# Editing a minibinder against a Paenibacillus acetyltransferase

The target is a GNAT family N-acetyltransferase from Paenibacillus. Its binding site combines helices and loops, with positively charged side chains set among aromatic rings and a methionine.

Target sequence: MALQFTTLAEWDSEAWRAVEPIFDEAFPPSGRKTSRMIRKIVDTDAGWLHIGAEDGEAVAMAVTGKLPELRSLLIDYVAVRSAARSRGIGRRMAEFLAEEARRLGFDGLVIEIEAEETPSNESRERFWTSLGFRRTEYVHRYRWVPETYRALYMELGGKGAAALPHDGEALFRGITGFHGKIWRD

The starting minibinder, 71 residues long: MTLKESLYKEMLKEAEELKKKYPELEEDIKILFSLLEIMKNNAEDDEDSYHIYFLFEQQVERIEKEAEARQ

Predicted complex (target, then binder):
Amino acid sequence: MALQFTTLAEWDSEAWRAVEPIFDEAFPPSGRKTSRMIRKIVDTDAGWLHIGAEDGEAVAMAVTGKLPELRSLLIDYVAVRSAARSRGIGRRMAEFLAEEARRLGFDGLVIEIEAEETPSNESRERFWTSLGFRRTEYVHRYRWVPETYRALYMELGGKGAAALPHDGEALFRGITGFHGKIWRD
Amino acid sequence: MTLKESLYKEMLKEAEELKKKYPELEEDIKILFSLLEIMKNNAEDDEDSYHIYFLFEQQVERIEKEAEARQ
């Protein structure tokens, strides 16, 4: 049983078809990027698609985006196939993403999570903090969605690396910039 | 060019292409053009522009799936 993770250098329609059901299962269509938008991230070199496969079958996926002013990589989406959950695959995908971010020269890793204090959201926060992510205090409200968000970040360790702005407002300026930037010429 | 202007240009191009490709889906196509008008007239900042574009792309996906199902 070999579990392997891969970062795709360019868009691969076959690979996307393999992970699309995982993405659709995890993220309702009303609140997430379309396949065309995700392809644009990859095609414009704004980020990457990542695949976790077990014995050749897709079991996990992630989409990342570059935050150049923060010298950081945003985890935009991460999901594990429901039938494959509770086997530590999510943790291994997150560890892979941290190693990829280091290999690619990034100083940090950033994610946004829902800020409302529910058992599910608290469990998700604990998952990320157990991996070394730090919580920020700022709570961001997107105008068009009912949920609020908090940024979590992890410094990837160069001791002389420029300090990331560790306040959540600064992180969200990068995050929102990524969401808009992929469509500018 | 602003985000609004960039997105509007892309949206218009896509809506015109779909109108030509799927004339039988006229009512669904009208929704795309309504979103174009909202982008032009009601988007006040980048967050508005991005959200309207999100809705537009979701409608494009619905149109493409509907057209595919009719084949």

All structures and outcomes here are computed, and none has been confirmed by experiment. Each variant is made from the working design, meaning the best so far.

## E14Q

Does E14Q compromise predicted binding? No, it matches the working design. On the binder's first helix, E14 forms a salt bridge with target R36. Neutral glutamine gives up the charge pairing but still rests against the arginine, suggesting that this bridge is dispensable. E14 stays.

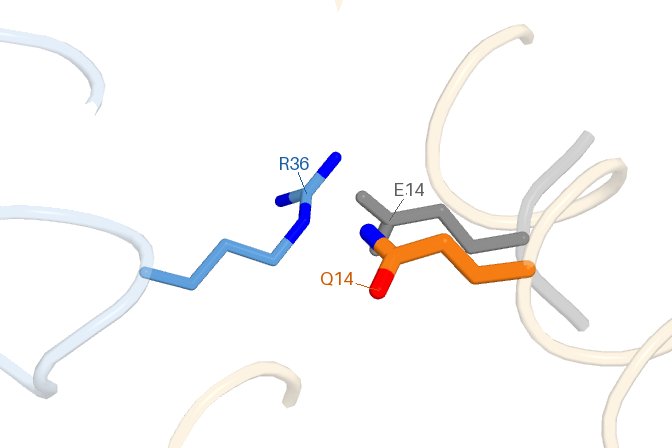
E14Q beside target R36, with the old side chain gray, the new one orange and target residues blue. Throughout, dashed lines are the polar contacts of just the one model drawn; the text follows the consensus of the predictions, so the two can differ.

## E14R, F54L and E57K

Gain, loss or no change from E14R, F54L and E57K? A predicted loss. Binder E14 and E57 pair with target R36, while F54 lies against target R32, K33 and M37. The variant has no reliable placement. Positive charges facing R36 plausibly repel it, though the smaller leucine could also contribute. None is kept.

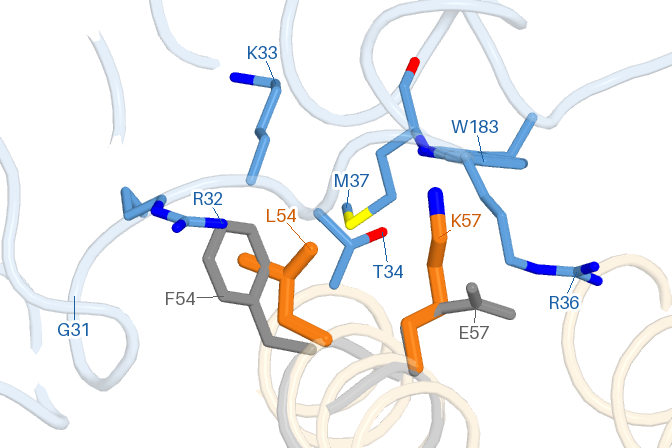
F54L and E57K, laid onto the earlier design's pose, near target R32, K33, R36 and M37.

## Y53F

If the Y53F variant were built, would it outbind the working design? Most likely yes, the prediction says. On the third helix, either ring sits against target M37 and W183. The unchanged contacts don't explain the gain, although this greasy patch may prefer a ring without a hydroxyl. Y53F is carried forward.

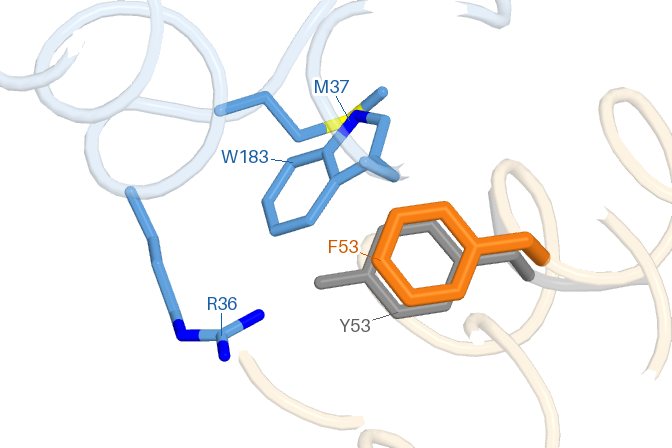
Y53F with target R36, M37 and W183.

## L3W

Is the L3W variant expected to bind worse? Yes, far worse. Near the start of the binder, L3 nestles against target G180 and R184. With tryptophan, no dependable bound arrangement emerges, perhaps because the double ring cannot fit so close to the target helix. L3 stays.

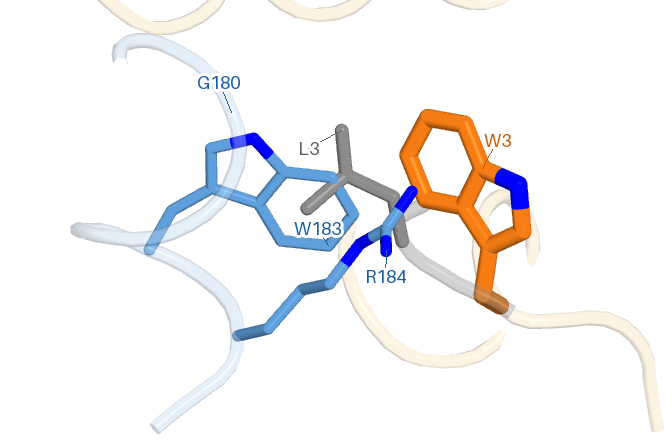
L3W with target G180, W183 and R184.

## E44R and F54M

Do E44R and F54M compromise modelled binding? No, they improve it. In a binder loop, E44 loses its salt bridge to target R143, and the new arginine lies against R143 despite their like charges. M54 keeps the phenylalanine's contacts with target R32, K33 and M37. Flexible methionine may fit these long side chains better, but neither edit can be credited alone. Both are kept.

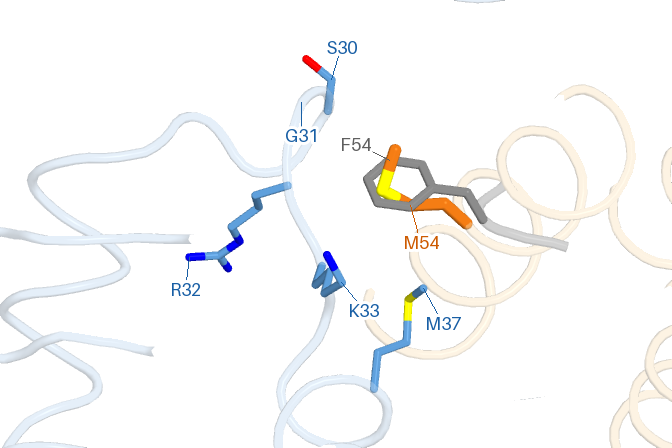
F54M with target R32, K33 and M37.

## Y50F

Does Y50F bring a gain, a loss or no change? A large predicted gain. On the third helix, Y50 touches target M37 and H179. Phenylalanine keeps both and adds packing against target K33. Binder E47 also reaches target T176, while binder H51 leaves target W144. Shedding a hydroxyl that is costly to bury may let the ring settle in. Y50F joins the working design.

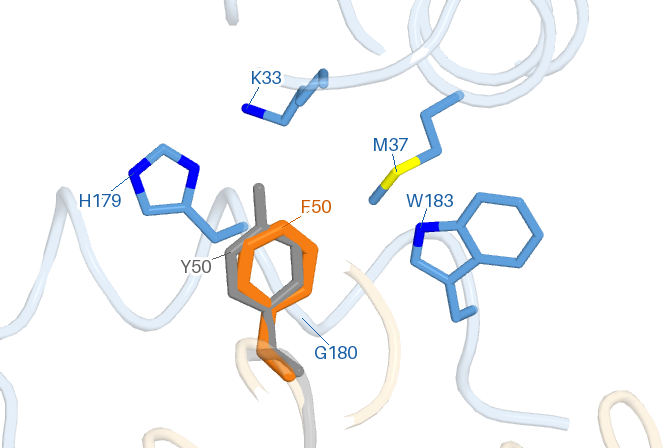
Y50F with target K33, M37 and H179.

## F50M

Assuming the F50M variant were built, would it bind better? Probably not; it is predicted to fall far short. Methionine keeps target H179 but trades K33 and M37 for G180 and W183, and binder I38 and N42 lose touch with target W144. A flat ring seems to span the site in a way this flexible chain cannot. F50 stays.

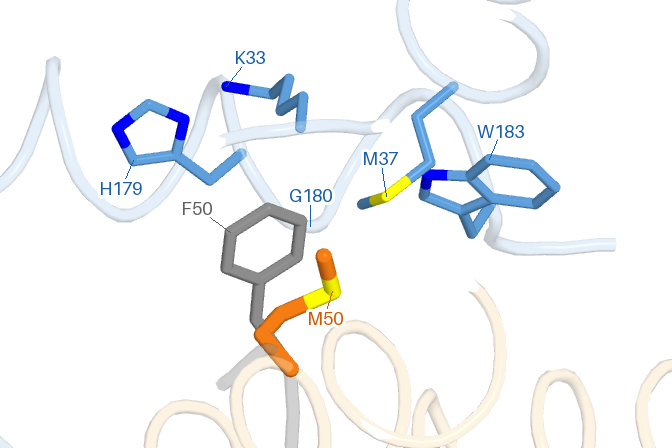
F50M with target K33, M37, H179, G180 and W183.

## F50T and E61Q

Is the variant with F50T and E61Q a worse binder? Yes, much worse in the prediction. Short threonine reaches target H179 and G180 but misses K33 and M37. Farther along the helix, Q61 still touches target T34 but lacks the glutamate's salt bridge to target R32. Either loss could matter, and both edits are dropped.

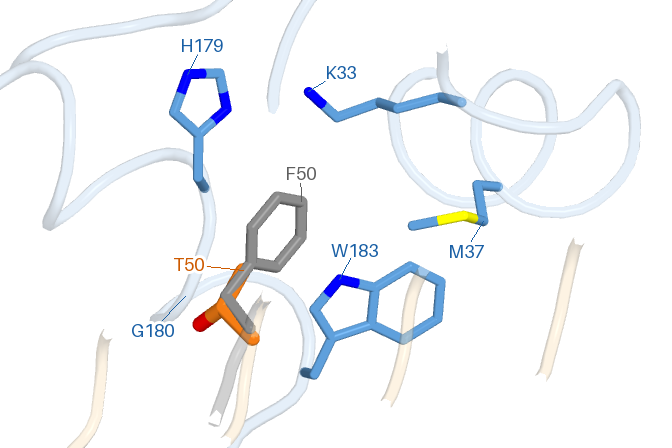
F50T with target K33, M37, H179 and G180.

## L3S and E47D

Do L3S and E47D compromise predicted binding? Yes, severely. Binder L3 covers target G180, W183 and R184, whereas serine reaches only R184. Binder E47 hydrogen-bonds to target H140 and rests on Y142 and T176; the shorter aspartate pairs with target R143 instead. Lost reach may hurt at either position. Neither edit is kept.

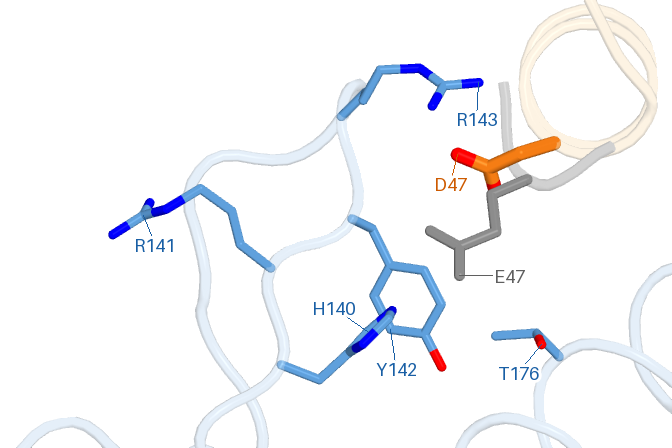
E47D with target H140, Y142, R143 and T176.

## N42Y, D48E and Q58R

Gain, loss or no change from N42Y, D48E and Q58R? A large computed loss. Binder N42 and D48 hold target R143 and W144, while Q58 hydrogen-bonds to the target backbone at P29, S30 and R32. Larger side chains may disrupt these close polar fits, but the variant cannot be placed with confidence, so the cause is unclear. All are discarded.

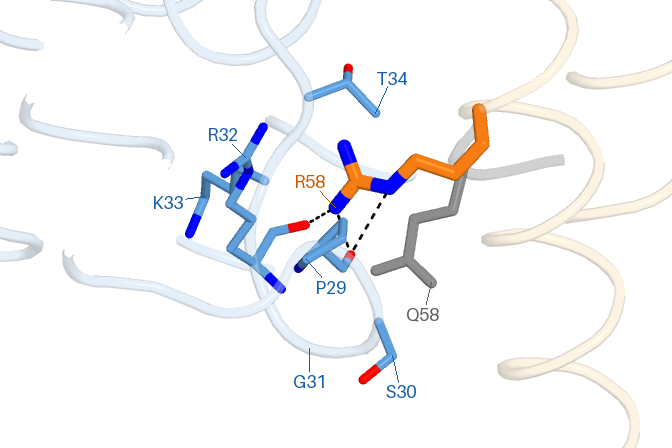
Q58R with target P29, S30 and R32.

## K30E, L35F and L55K

Would a variant built with K30E, L35F and L55K beat the working design? Most likely yes, as it is predicted to bind better. Binder L55 has no lasting target contact, but lysine reaches target W144, lying against it and hydrogen-bonding to its backbone. Binder E61 also gains a hydrogen bond to the backbone of target S35. Positions 30 and 35, on the binder's second helix, make no regular target contact before or after. The lysine offers a visible explanation, but its effect is not isolated. All three are carried forward.

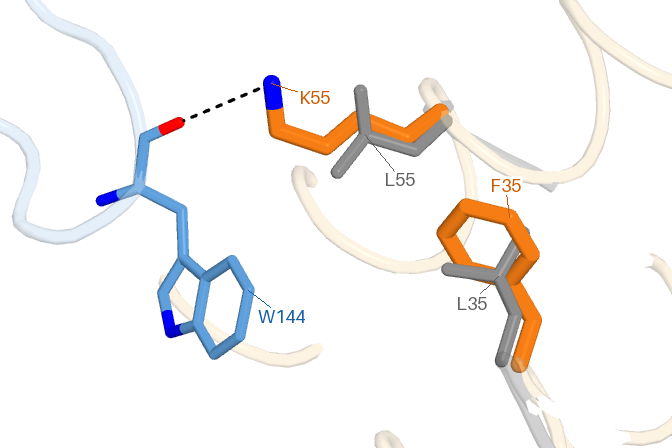
L55K and L35F with target W144.

## E47Q

Is the E47Q variant worse at binding? Yes, far worse as modelled. Glutamine is about the size of glutamate, yet it loses the hydrogen bond to target H140 and the packing on Y142 and T176, and only grazes that loop. Binder I38 and N42 also slip off target W144. The negative charge appears important here, so E47 stays.

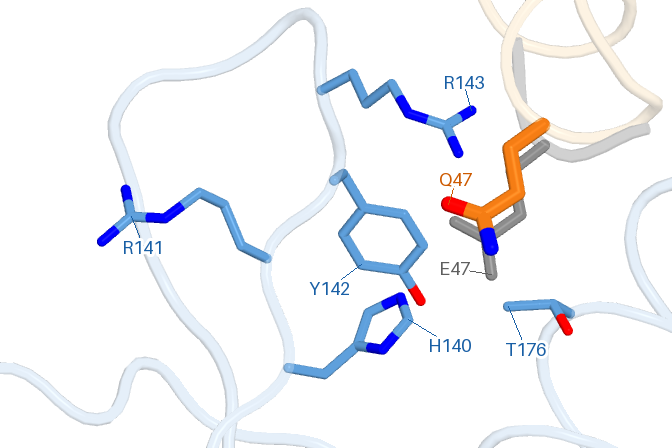
E47Q with target H140, Y142, R143 and T176.

## N42E

Does N42E compromise predicted binding? No, it comes out about even. On the second helix, glutamate keeps the asparagine's contact with target W144 and adds a backbone hydrogen bond to R143. Its charge finds no salt bridge, which may be why little changes. N42 stays.

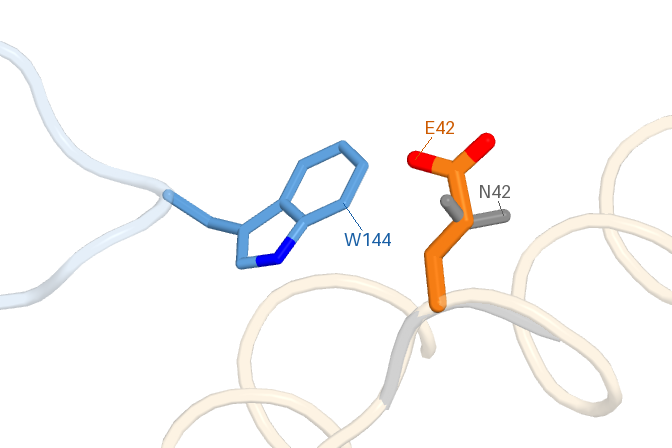
N42E with target W144.

## E14D, E47A and E57M

Do E14D, E47A and E57M bring a gain, a loss or no change? A large predicted loss. Binder E14 and E57 both pair with target R36; the edits shorten one and neutralize the other. Alanine cannot make E47's hydrogen bond to target H140. No trustworthy pose remains to divide the blame, though the result agrees with E47Q. None is kept.

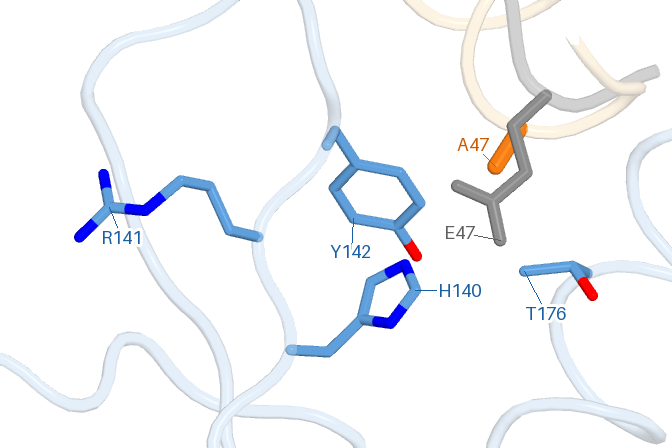
E47A with target H140, Y142 and T176.

## E14N and F50R

If the variant with E14N and F50R were built, would it bind better? Probably not; it is expected to fall far short. N14 only brushes target R36, losing the salt bridge. R50 leaves target K33, M37 and H179 for G180. Since E14Q is tolerated earlier, the likelier cause is a charged chain replacing the ring. Both edits are dropped.

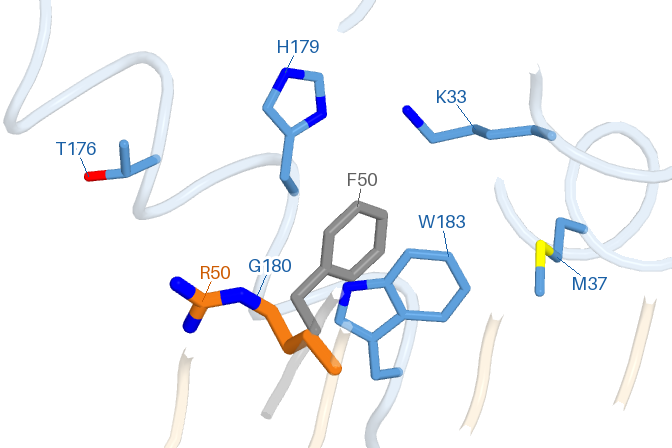
F50R with target K33, M37, H179 and G180.

## The final design

The best design carries K30E, L35F, E44R, Y50F, Y53F, F54M and L55K. It is predicted to bind far better than the start, with a confidently modelled interface.

Final sequence: MTLKESLYKEMLKEAEELKKKYPELEEDIEILFSFLEIMKNNARDDEDSFHIFMKFEQQVERIEKEAEARQ

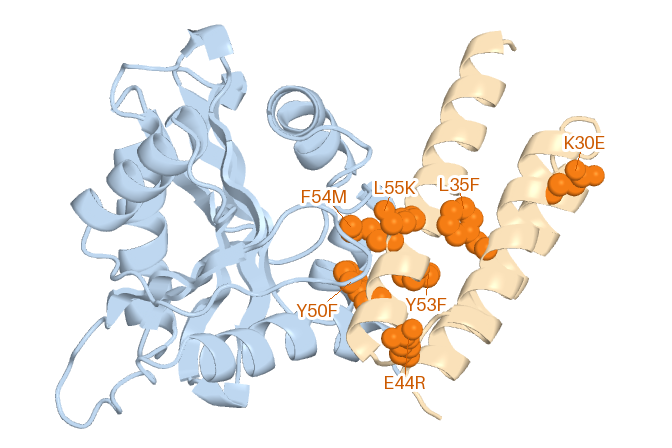
The final complex, with the target pale blue, the binder pale orange and side chains that differ from the start as orange spheres.

## What this target wants

The predictions favor a nonpolar center on the binder's third helix. Phenylalanine beats tyrosine at positions 50 and 53, spanning target M37 and either H179 or W183, with M54 alongside. On the first helix, leucine suits position 3.

Around that center, they favor polar side chains with suitable reach, most clearly glutamate at 47 facing target H140. The final model also sets binder D48 and K55 against target W144, Q58 against the target's loop backbone, and E14 and E57 against target R36, although E14's charge appears optional.

They disfavor losing the ring at binder position 50, neutralizing 47 and placing tryptophan at 3. Combined edits also caution, less firmly, against shortening 3 or 47 and against facing target R36 with positive charges.